User: Which surface does this nanobody cover on its target, an AAA ATPase from Bacillota, possibly just one domain of it?

Target: MSTTFLLENYAKRLRLPAIKRVYKEMAHDAAERQIPYEEFLLALLEQEVQQRDANQIASRIKHAKFPSVKTLDQYEFSAIPSLNKPKLLQLARCEYIEKAENIMFIGNSGTGKTHLSIALGKEACHHGYSVQFWTAAKICNELMEAQSQKRILQLEKQWLKTDLIILDEVGFVPLSRTGAELLFQFCAVRYEKGSMIITSNLEFADWTQIFKDEQMTSALVDRLTHRAHIFAMNGDSYRFKQSIQRS

Starting nanobody: EVQLVESGGGVVQPGGSLRLSCAASGFTISDYYMYWYRQAAGIERELIASIGLLGFTFYADSVKGRFTISRDNSENTMYLQMNSLRAEDTGLYYCVKGSEGGGRGGGLFLVWGQGTLVTVSS

Predicted starting complex, target first:
């Protein structure tokens, strides 16, 4: 049985596909460069680590369940001239995630709130953070189903260990009272423990329409906004039509 | 502070060549895995080339044989020589510093440049 056969068999059994692919060429190059054995071993391991890092980025994006591919450079900032572009680009560096700060996009439908939330979420995946994307309606349905199946604690655990939760379309459709109460509880557990990006077509004063309880709503908004970066993606105050520039 | 500044992007015709540069500061590039990623509009960002501590390289199949990654340790600069450019090579090209110790998927150690735009069009 040849050395090559055993080497490739062991690489397969140990799940080292990058090493299996490259070791022959690298061994030849290492011999020509007279690389010490320990440094050759390091170089092989580096190939495997690189492949696993790339696979982890792809896996984070897949598991986040983004509805589309959106990037910051695709967003037309001239559509909302009042939007603080430098601050948004600073947030793309993901420092807010380390601080457990939130991002909130509040304003009319069609202003690109979902686009920006997806773009920032994918940027977080590239920076090594775990992300989950949910619409408010979908997470409420999931929470109610998990409650009936006695899986609430399992879902809460997943929610807590995720670095960034994107909650899209808060207020776009009515929520049931039970769903709203469960969503409140899930948002509250992340307070000062993890970051959220939230998009809503309703100003905070109108969030009682979503959550149905004035005290619960006030407590939630207080917590979500305490350490938050808030962007007015506004149509409600756009009666003035501040020069929306279209090319 | 760790910074990566890409340059050398531009507009080029199919079959042409460009050389991208990534000037690094705040760390020594030979101590880390260094990467080039690219992102075309509407497509997921992809790893296209990397160079390890001992100079071993990786290339994605889409660029293998056409692109060459290299570094000049005395200038603390990484390069991407891009030859035989095609329309599908159009996109933003990012310089990336790898994590110390080859991360456990901890993107907290990845540092990204701003990107430089390459446009391949007739």
């Amino acid at each position: 049985m040849s050395t090559t056969f055993l080497l490739e068999n062991y690489a397969k059994r140990l799940r080292l596909p990058a090493i299996k692919r490259v070791y022959k060429e690298m061994a030849h190059d290492a011999a020509e460069r007279q690389i010490p054995y320990e440094e050759f071993l390091l170089a092989l391991l580096e190939q495997e680590v690189q492949q696993r890092d790339a696979n982890q980025i792809a896996s984070r994006i897949k598991h986040a369940k983004f509805p589309s591919v959106k990037t910051l450079d695709q967003y037309e900032f001239s559509a909302i001239p009042s939007l603080n572009k430098p601050k948004l680009l600073q947030l793309a560096r993901c420092e807010y995630i380390e601080k457990a700060e939130n991002i909130m996009f509040i304003g009319n439908s069609g202003t690109g709130k979902t686009h920006l939330s997806i773009a920032l979420g994918k940027e977080a995946c590239h920076h090594g953070y775990s992300v989950q994307f949910w619409t408010a309606a979908k997470i409420c349905n999931e929470l109610m189903e998990a409650q009936s199946q006695k899986r609430i604690l399992q879902l809460e655990k997943q929610w807590l260990k995720t670095d960034l939760i994107i909650l899209d379309e808060v207020g776009f459709v009515p929520l049931s009272r039970t769903g709203a109460e469960l969503l409140f509880q899930f948002c509250a557990v992340r307070y000062e423990k993890g970051s959220m990006i939230i998009t809503s077509n309703l100003e905070f004063a109108d969030w009682t329409q979503i959550f149905k309880d004035e005290q619960m709503t006030s407590a939630l908004v207080d917590r979500l906004t305490h350490r938050a970066h808030i962007f007015a993606m506004n149509g409600d105050s756009y009666r003035f039509k501040q020069s929306i520039q279209r090319s | 502070e760790v910074q990566l500044v890409e340059s050398g992007g531009g507009v080029v015709q199919p079959g042409g060549s460009l050389r991208l540069s990534c000037a690094a500061s705040g760390f020594t590039i030979s101590d880390y895995y260094m990467y080039w990623y690219r992102q075309a509009a509407g497509i997921e960002r992809e790893l296209i080339a990397s160079i390890g501590l001992l100079g071993f390289t990786f290339y994605a199949d889409s660029v293998k044989g056409r692109f060459t990654i290299s570094r000049d340790n005395s200038e603390n600069t990484m390069y991407l020589q891009m030859n035989s450019l095609r329309a599908e090579d159009t996109g933003l090209y990012y310089c990336v510093k790898g994590s110390e110790g080859g991360g456990r998927g901890g993107g907290l150690f990845l540092v990204w440049g701003q990107g430089t735009l390459v446009t391949v069009s007739s």

Reply: It covers a mostly helical face. Its CDR1 and CDR2 loops meet the target between Met26 and Gln50, while its framework reaches target Val69, Thr71 and the stretch from Lys122 to His127. Numbering is sequential along each chain. All structures and binding effects here are computed predictions, not measurements.

User: With the start as the reference, what do F58Y, G103D and L110I do?

Reply: Binder Phe58 in CDR2 grazes target Arg21, Gln47 and Gln50. In CDR3, Gly103 has no lasting partner and Leu110 brushes target Ile57 and His127. The candidate ranks far worse. It cannot be placed reliably on the target, so contacts cannot say which mutation is responsible.

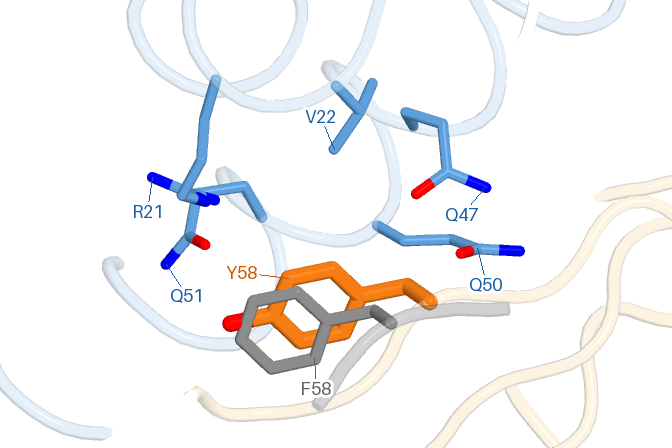
F58Y, with the old side chain gray, the new one orange, and target residues including Arg21, Gln47 and Gln50 blue. Throughout, dashed lines are the polar contacts of just the one model drawn; a bond that most other predictions lack is treated as absent in the text.

User: What about L53S?

Reply: Leu53 in CDR2 only skims target Glu46. The modelled interaction gets much stronger, making this the reference. Ser53 hydrogen-bonds to Glu46 through both backbone and side chain, and a small hydroxyl probably suits that carboxylate better than a hydrocarbon does. Binder Tyr35 also gains a hydrogen bond to target Asp53.

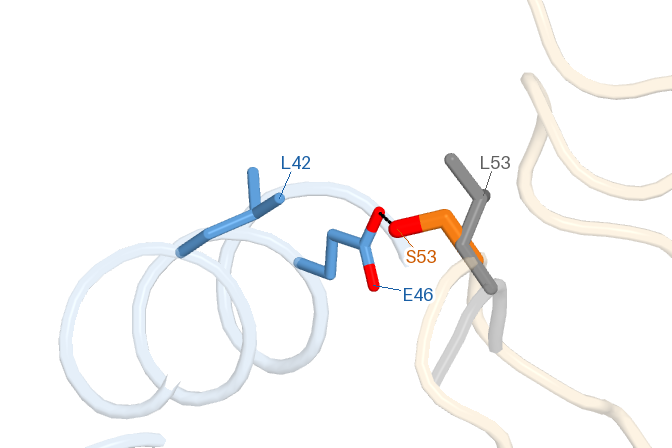
L53S beside target Leu42 and Glu46.

User: And F109P?

Reply: Phe109 in CDR3 rests against target Tyr129. The candidate scores level with the reference and is not kept. Proline makes no stable contact, and binder Arg104 loses target Glu98 and Tyr129, so those contacts seem dispensable here.

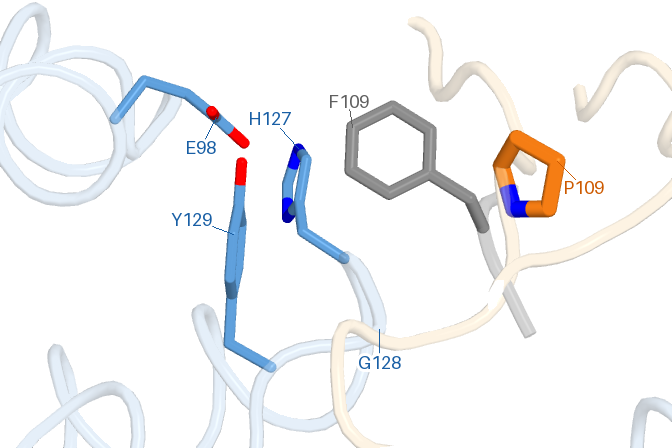
F109P near target Glu98 and Tyr129.

User: How do Y33E, S53I and L108T fare?

Reply: Tyr33 in CDR1 lies against target Glu46 and Gln50 and hydrogen-bonds to Gln47 and Gln50. Binder Ser53 bonds to Glu46, and Leu108 in CDR3 covers target Asp53, Gln56 and Ile57. Together the mutations are expected to hurt. Thr108 bonds to Gln56 but gives up the packing, Ile53 lacks the hydroxyl bond, and Glu33 touches only the like-charged Glu46. Any of these could contribute.

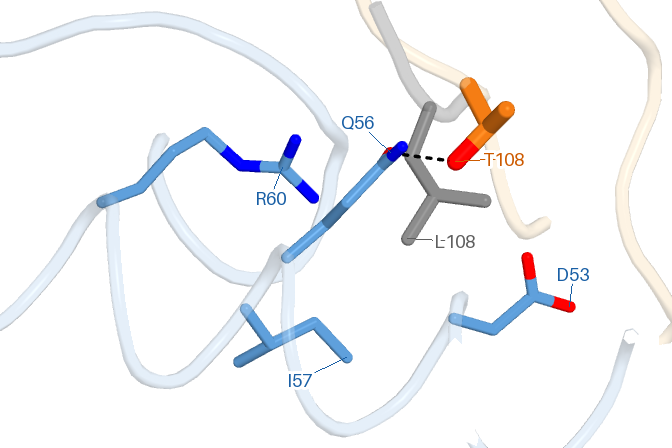
L108T among target Asp53, Gln56 and Ile57.

User: What of F58L with L110Y?

Reply: Binder Phe58 now leans on target Gln50, while Leu110 grazes target Asp53, Ile57, His126 and His127. This pair scores below the reference. Tyr110 settles against Asp53 and Ile57, and Leu58 shifts to target Val22 and Gln47. Binder Tyr33 and Leu47 also lose contacts with Gln50, which may outweigh the gains.

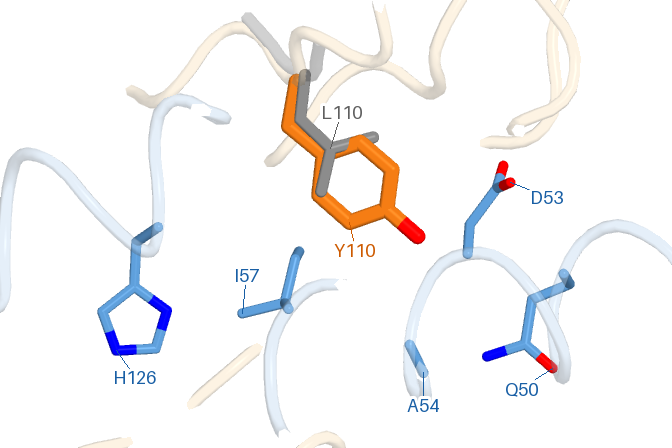
L110Y near target Asp53 and Ile57.

User: What does S99P do?

Reply: Ser99 in CDR3 lightly touches target Asp53. The modelled interaction gets weaker. Proline keeps that touch, but binder Arg104 and Leu108 lose packing, suggesting that its rigid ring reshapes the loop.

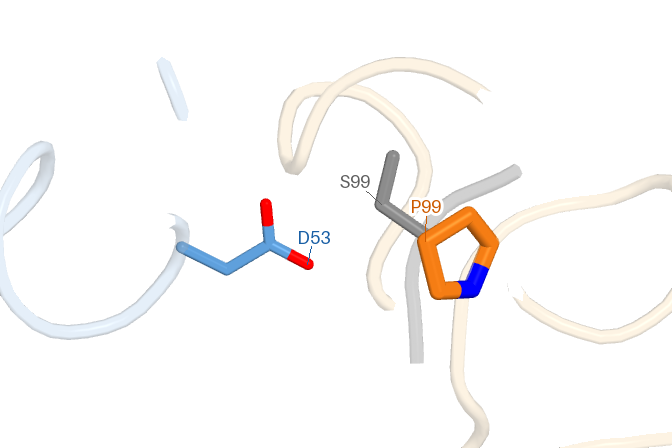
S99P beside target Asp53.

User: Suppose E100I, G105R and F109P come together?

Reply: Of these CDR3 residues, only Phe109 has a steady partner, target Tyr129. The candidate ranks better and becomes the reference. Arg105 lies against target Glu98 and hydrogen-bonds to the backbones of Ile97, Glu98 and Lys193, while binder Ile100 and Pro109 hold nothing. Arginine's reach toward backbone carbonyls is a plausible reason, though its effect is not isolated.

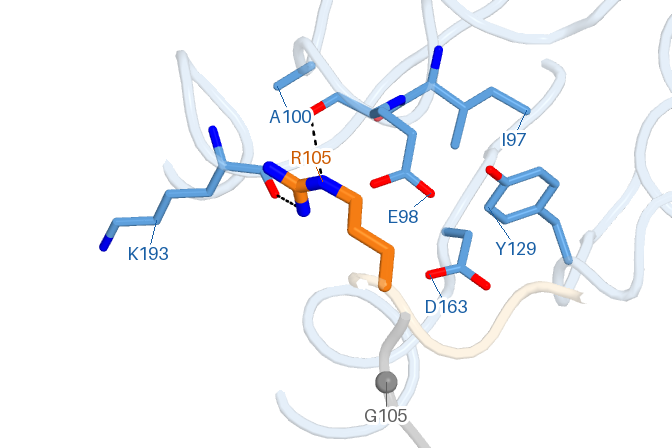
G105R with target Ile97, Glu98 and Lys193.

User: And L108N?

Reply: Binder Leu108 contacts target Asp53, Gln56, Ile57 and Gly128, with a backbone bond to His127. The ranking is essentially unchanged, so the reference stays. Asn108 lets go of all these, but binder Leu110 picks up Asp53, perhaps compensating.

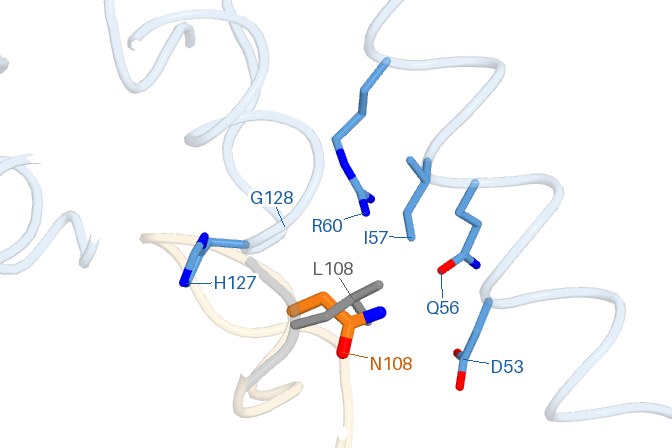
L108N near target Gln56, Ile57 and His127.

User: How about G103R and G107S?

Reply: In CDR3, Gly103 has no regular contact, and Gly107 skims target His127, Gly128 and Tyr129. These mutations are expected to hurt. Both new residues merely graze the target, while binder Arg104 and Arg105 lose contacts with target Glu98. The glycines may allow the bend that positions those arginines.

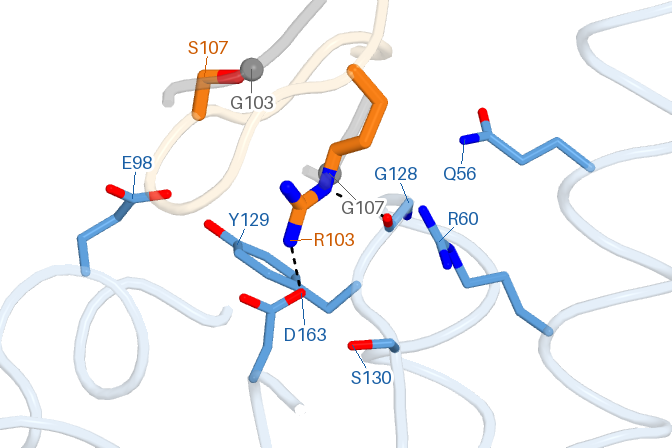
G107S and G103R near target Glu98 and Tyr129, with the old binder laid onto the new pose.

User: What happens with L54P?

Reply: Leu54 in CDR2 nestles against target Glu39, Leu42 and Ala43, and its backbone bonds to Arg33. The candidate scores below the reference. Proline touches target Ile35 and Glu39, and neighbouring binder Ser53 loses a hydrogen bond to target Glu46, probably because the loop is distorted.

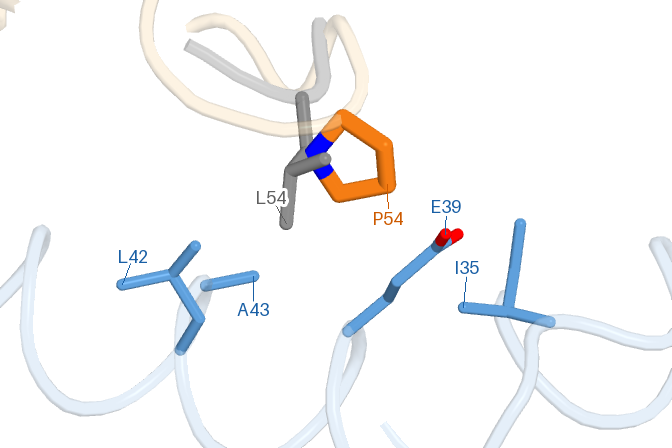
L54P among target Ile35, Glu39, Leu42 and Ala43.

User: And F58G, G106N and G107T?

Reply: Binder Phe58 rests on target Gln50. In CDR3, the Gly106 backbone bonds to target Gln56, and Gly107 brushes target His127 through Tyr129. The combination ranks worse. Gly58 and Thr107 have no stable partners, and Asn106 hardly reaches Gln56. Losing either the aromatic ring or loop flexibility could explain it.

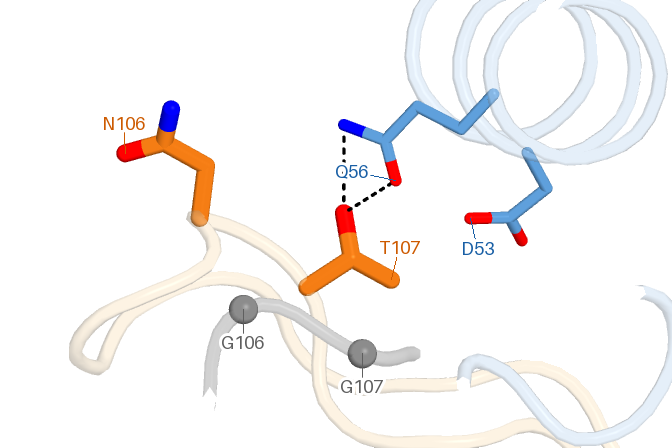
G106N and G107T near target Asp53 and Gln56, with the old binder overlaid on the new pose.

User: What about Y33T with L108Q?

Reply: Binder Tyr33 engages target Glu46, Gln47 and Gln50, while Leu108 spans target Asp53, Gln56, Ile57, His127 and Gly128. This candidate scores above the reference and replaces it. Thr33 makes only glancing contact and Gln108 nothing steady, so their own contacts do not explain the gain. Rearrangement might: binder Ser99 now hydrogen-bonds to Asp53, and binder Arg104 to the His127 backbone.

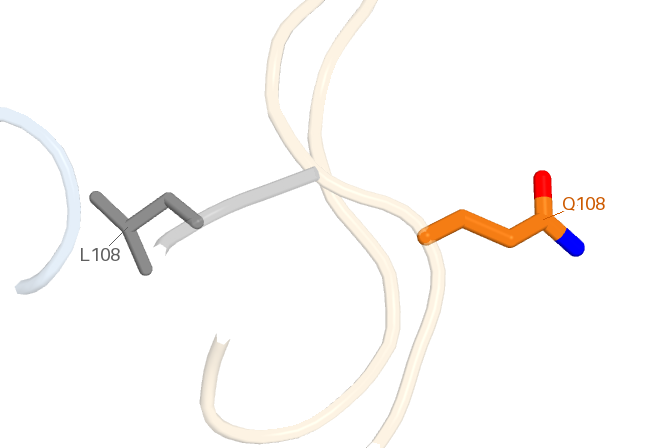
L108Q, with the old binder laid onto the new pose and no target residue close enough to draw.

User: How do F58L and S99D compare?

Reply: Binder Phe58 sits against target Gln50, and Ser99 has its bond to target Asp53. The modelled interaction gets much weaker. Leu58 only brushes target Gln47 and Gln50, and Asp99 loses Asp53, plausibly because the two carboxylates repel.

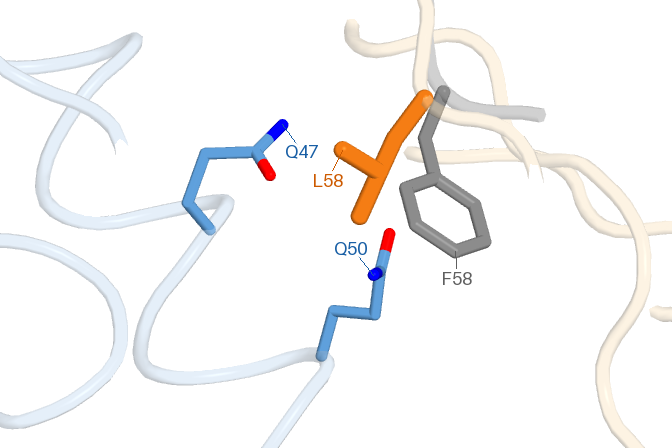
F58L beside target Gln47 and Gln50.

User: What of S53L, S99P and P109F?

Reply: Binder Ser53 and Ser99 bond to target Glu46 and Asp53 respectively, while Pro109 has no firm contact. The candidate ranks worse. Phe109 gains packing against target Asp53, Ile57, His127 and Gly128, but both serines' hydrogen bonds vanish, which likely costs more.

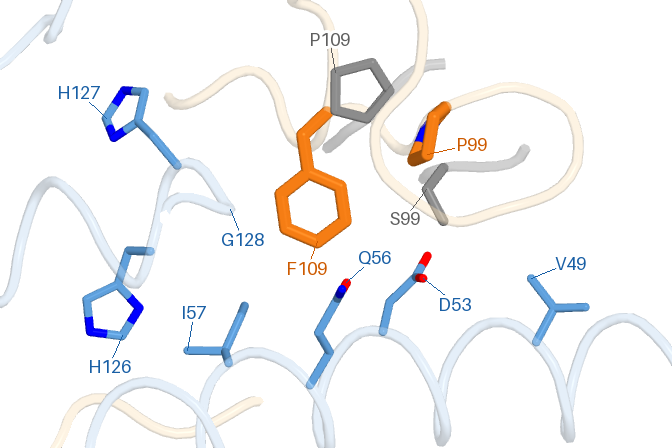
P109F and S99P near target Asp53, Ile57 and His127.

User: And S99P with G106K?

Reply: Binder Ser99 holds target Asp53, and Gly106 now has no steady partner. The pair is expected to hurt. Lys106 forms a salt bridge with target Asp163, but Pro99 drops the Asp53 bond and binder Arg104 loses its links to target Glu98, His127 and Gly128. Proline may again be disturbing the loop.

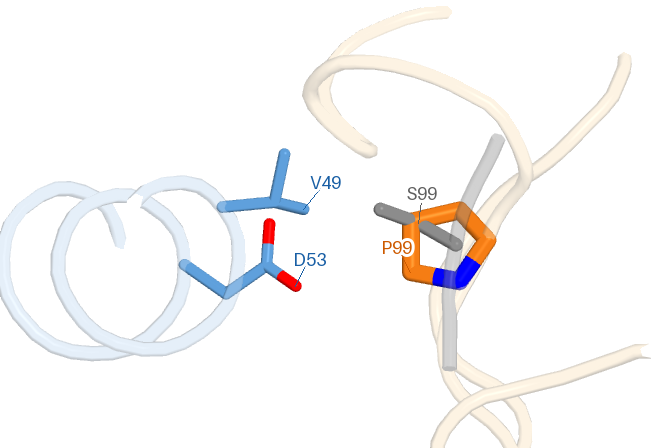
S99P with target Val49 and Asp53.

User: What do T33H and G52H do?

Reply: Binder Thr33 grazes target Glu46 and Gln50, and Gly52 in CDR2 grazes Glu46. The candidate scores below the reference. Both histidines hydrogen-bond to Glu46, yet binder Tyr35 loses its bond to target Asp53, and binder Leu47 and Ser50 lose contacts with Gln50. The added bulk may shift the nanobody.

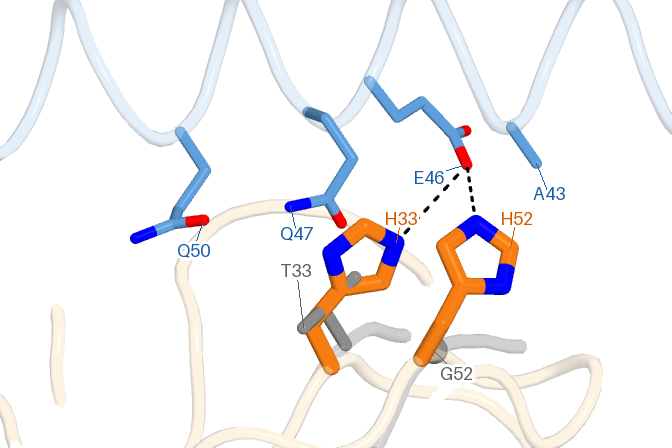
G52H and T33H near target Ala43, Glu46 and Gln50.

User: And F58L alone?

Reply: Binder Phe58 lies against target Gln50. The modelled interaction gets weaker. Leucine scarcely reaches target Gln47 and Gln50, and binder Tyr35 loses its bond to target Asp53, so the flat ring probably helps seat this face. The larger drop alongside S99D suggests that aspartate carries its own cost.

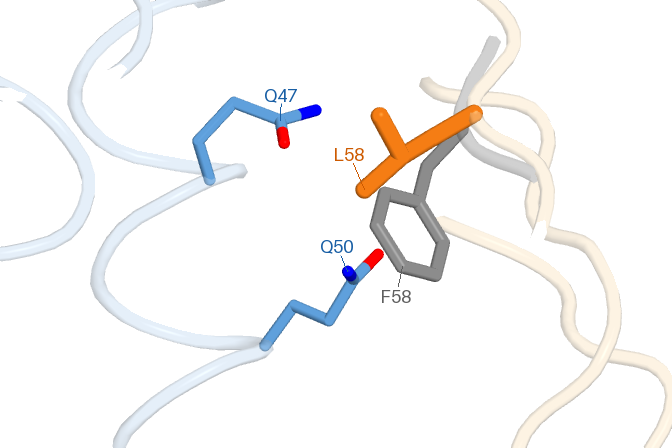
F58L near target Gln47 and Gln50.

User: Which design ranks best overall?

Reply: The reference carrying Y33T, L53S, E100I, G105R, L108Q and F109P. It ranks far better than the start, and its interface is confidently predicted.

Its sequence: EVQLVESGGGVVQPGGSLRLSCAASGFTISDYTMYWYRQAAGIERELIASIGSLGFTFYADSVKGRFTISRDNSENTMYLQMNSLRAEDTGLYYCVKGSIGGGRRGGQPLVWGQGTLVTVSS

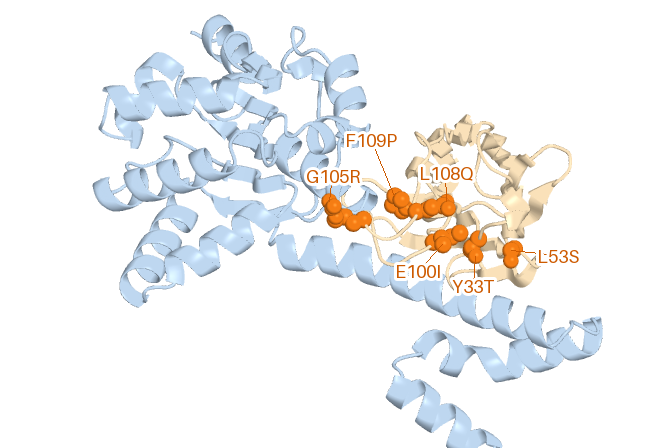
The whole final complex, with the target pale blue, the binder pale orange and side chains that differ from the start as orange spheres.

User: What does this target want from a binder?

Reply: The predictions favor hydroxyl groups facing its acidic helix: binder Ser53 at target Glu46, the clearest single gain, and binder Ser99 and Tyr35 at target Asp53. They favor hydrophobic packing alongside, with Leu54 on target Glu39 and Leu42, Phe56 around target Met26 and Ala43, and Phe58 on target Gln50. Complementary charges hold the other side, pairing binder Glu44, Arg45 and Arg104 with target Lys122, Glu123 and Glu98, while binder Trp112 covers target His126 and His127. Those four binder positions and Phe56 are never mutated, so their roles rest on modelled contacts alone.

The predictions disfavor proline at binder positions 54 and 99, leucine at 53 and 58, and probably an acid at 99. Replacing glycines 52, 103, 106 or 107 also looks unfavorable, though only combinations show it. Above all, they favor preserving the network around target Glu46, Gln50 and Asp53 over adding contacts at its expense.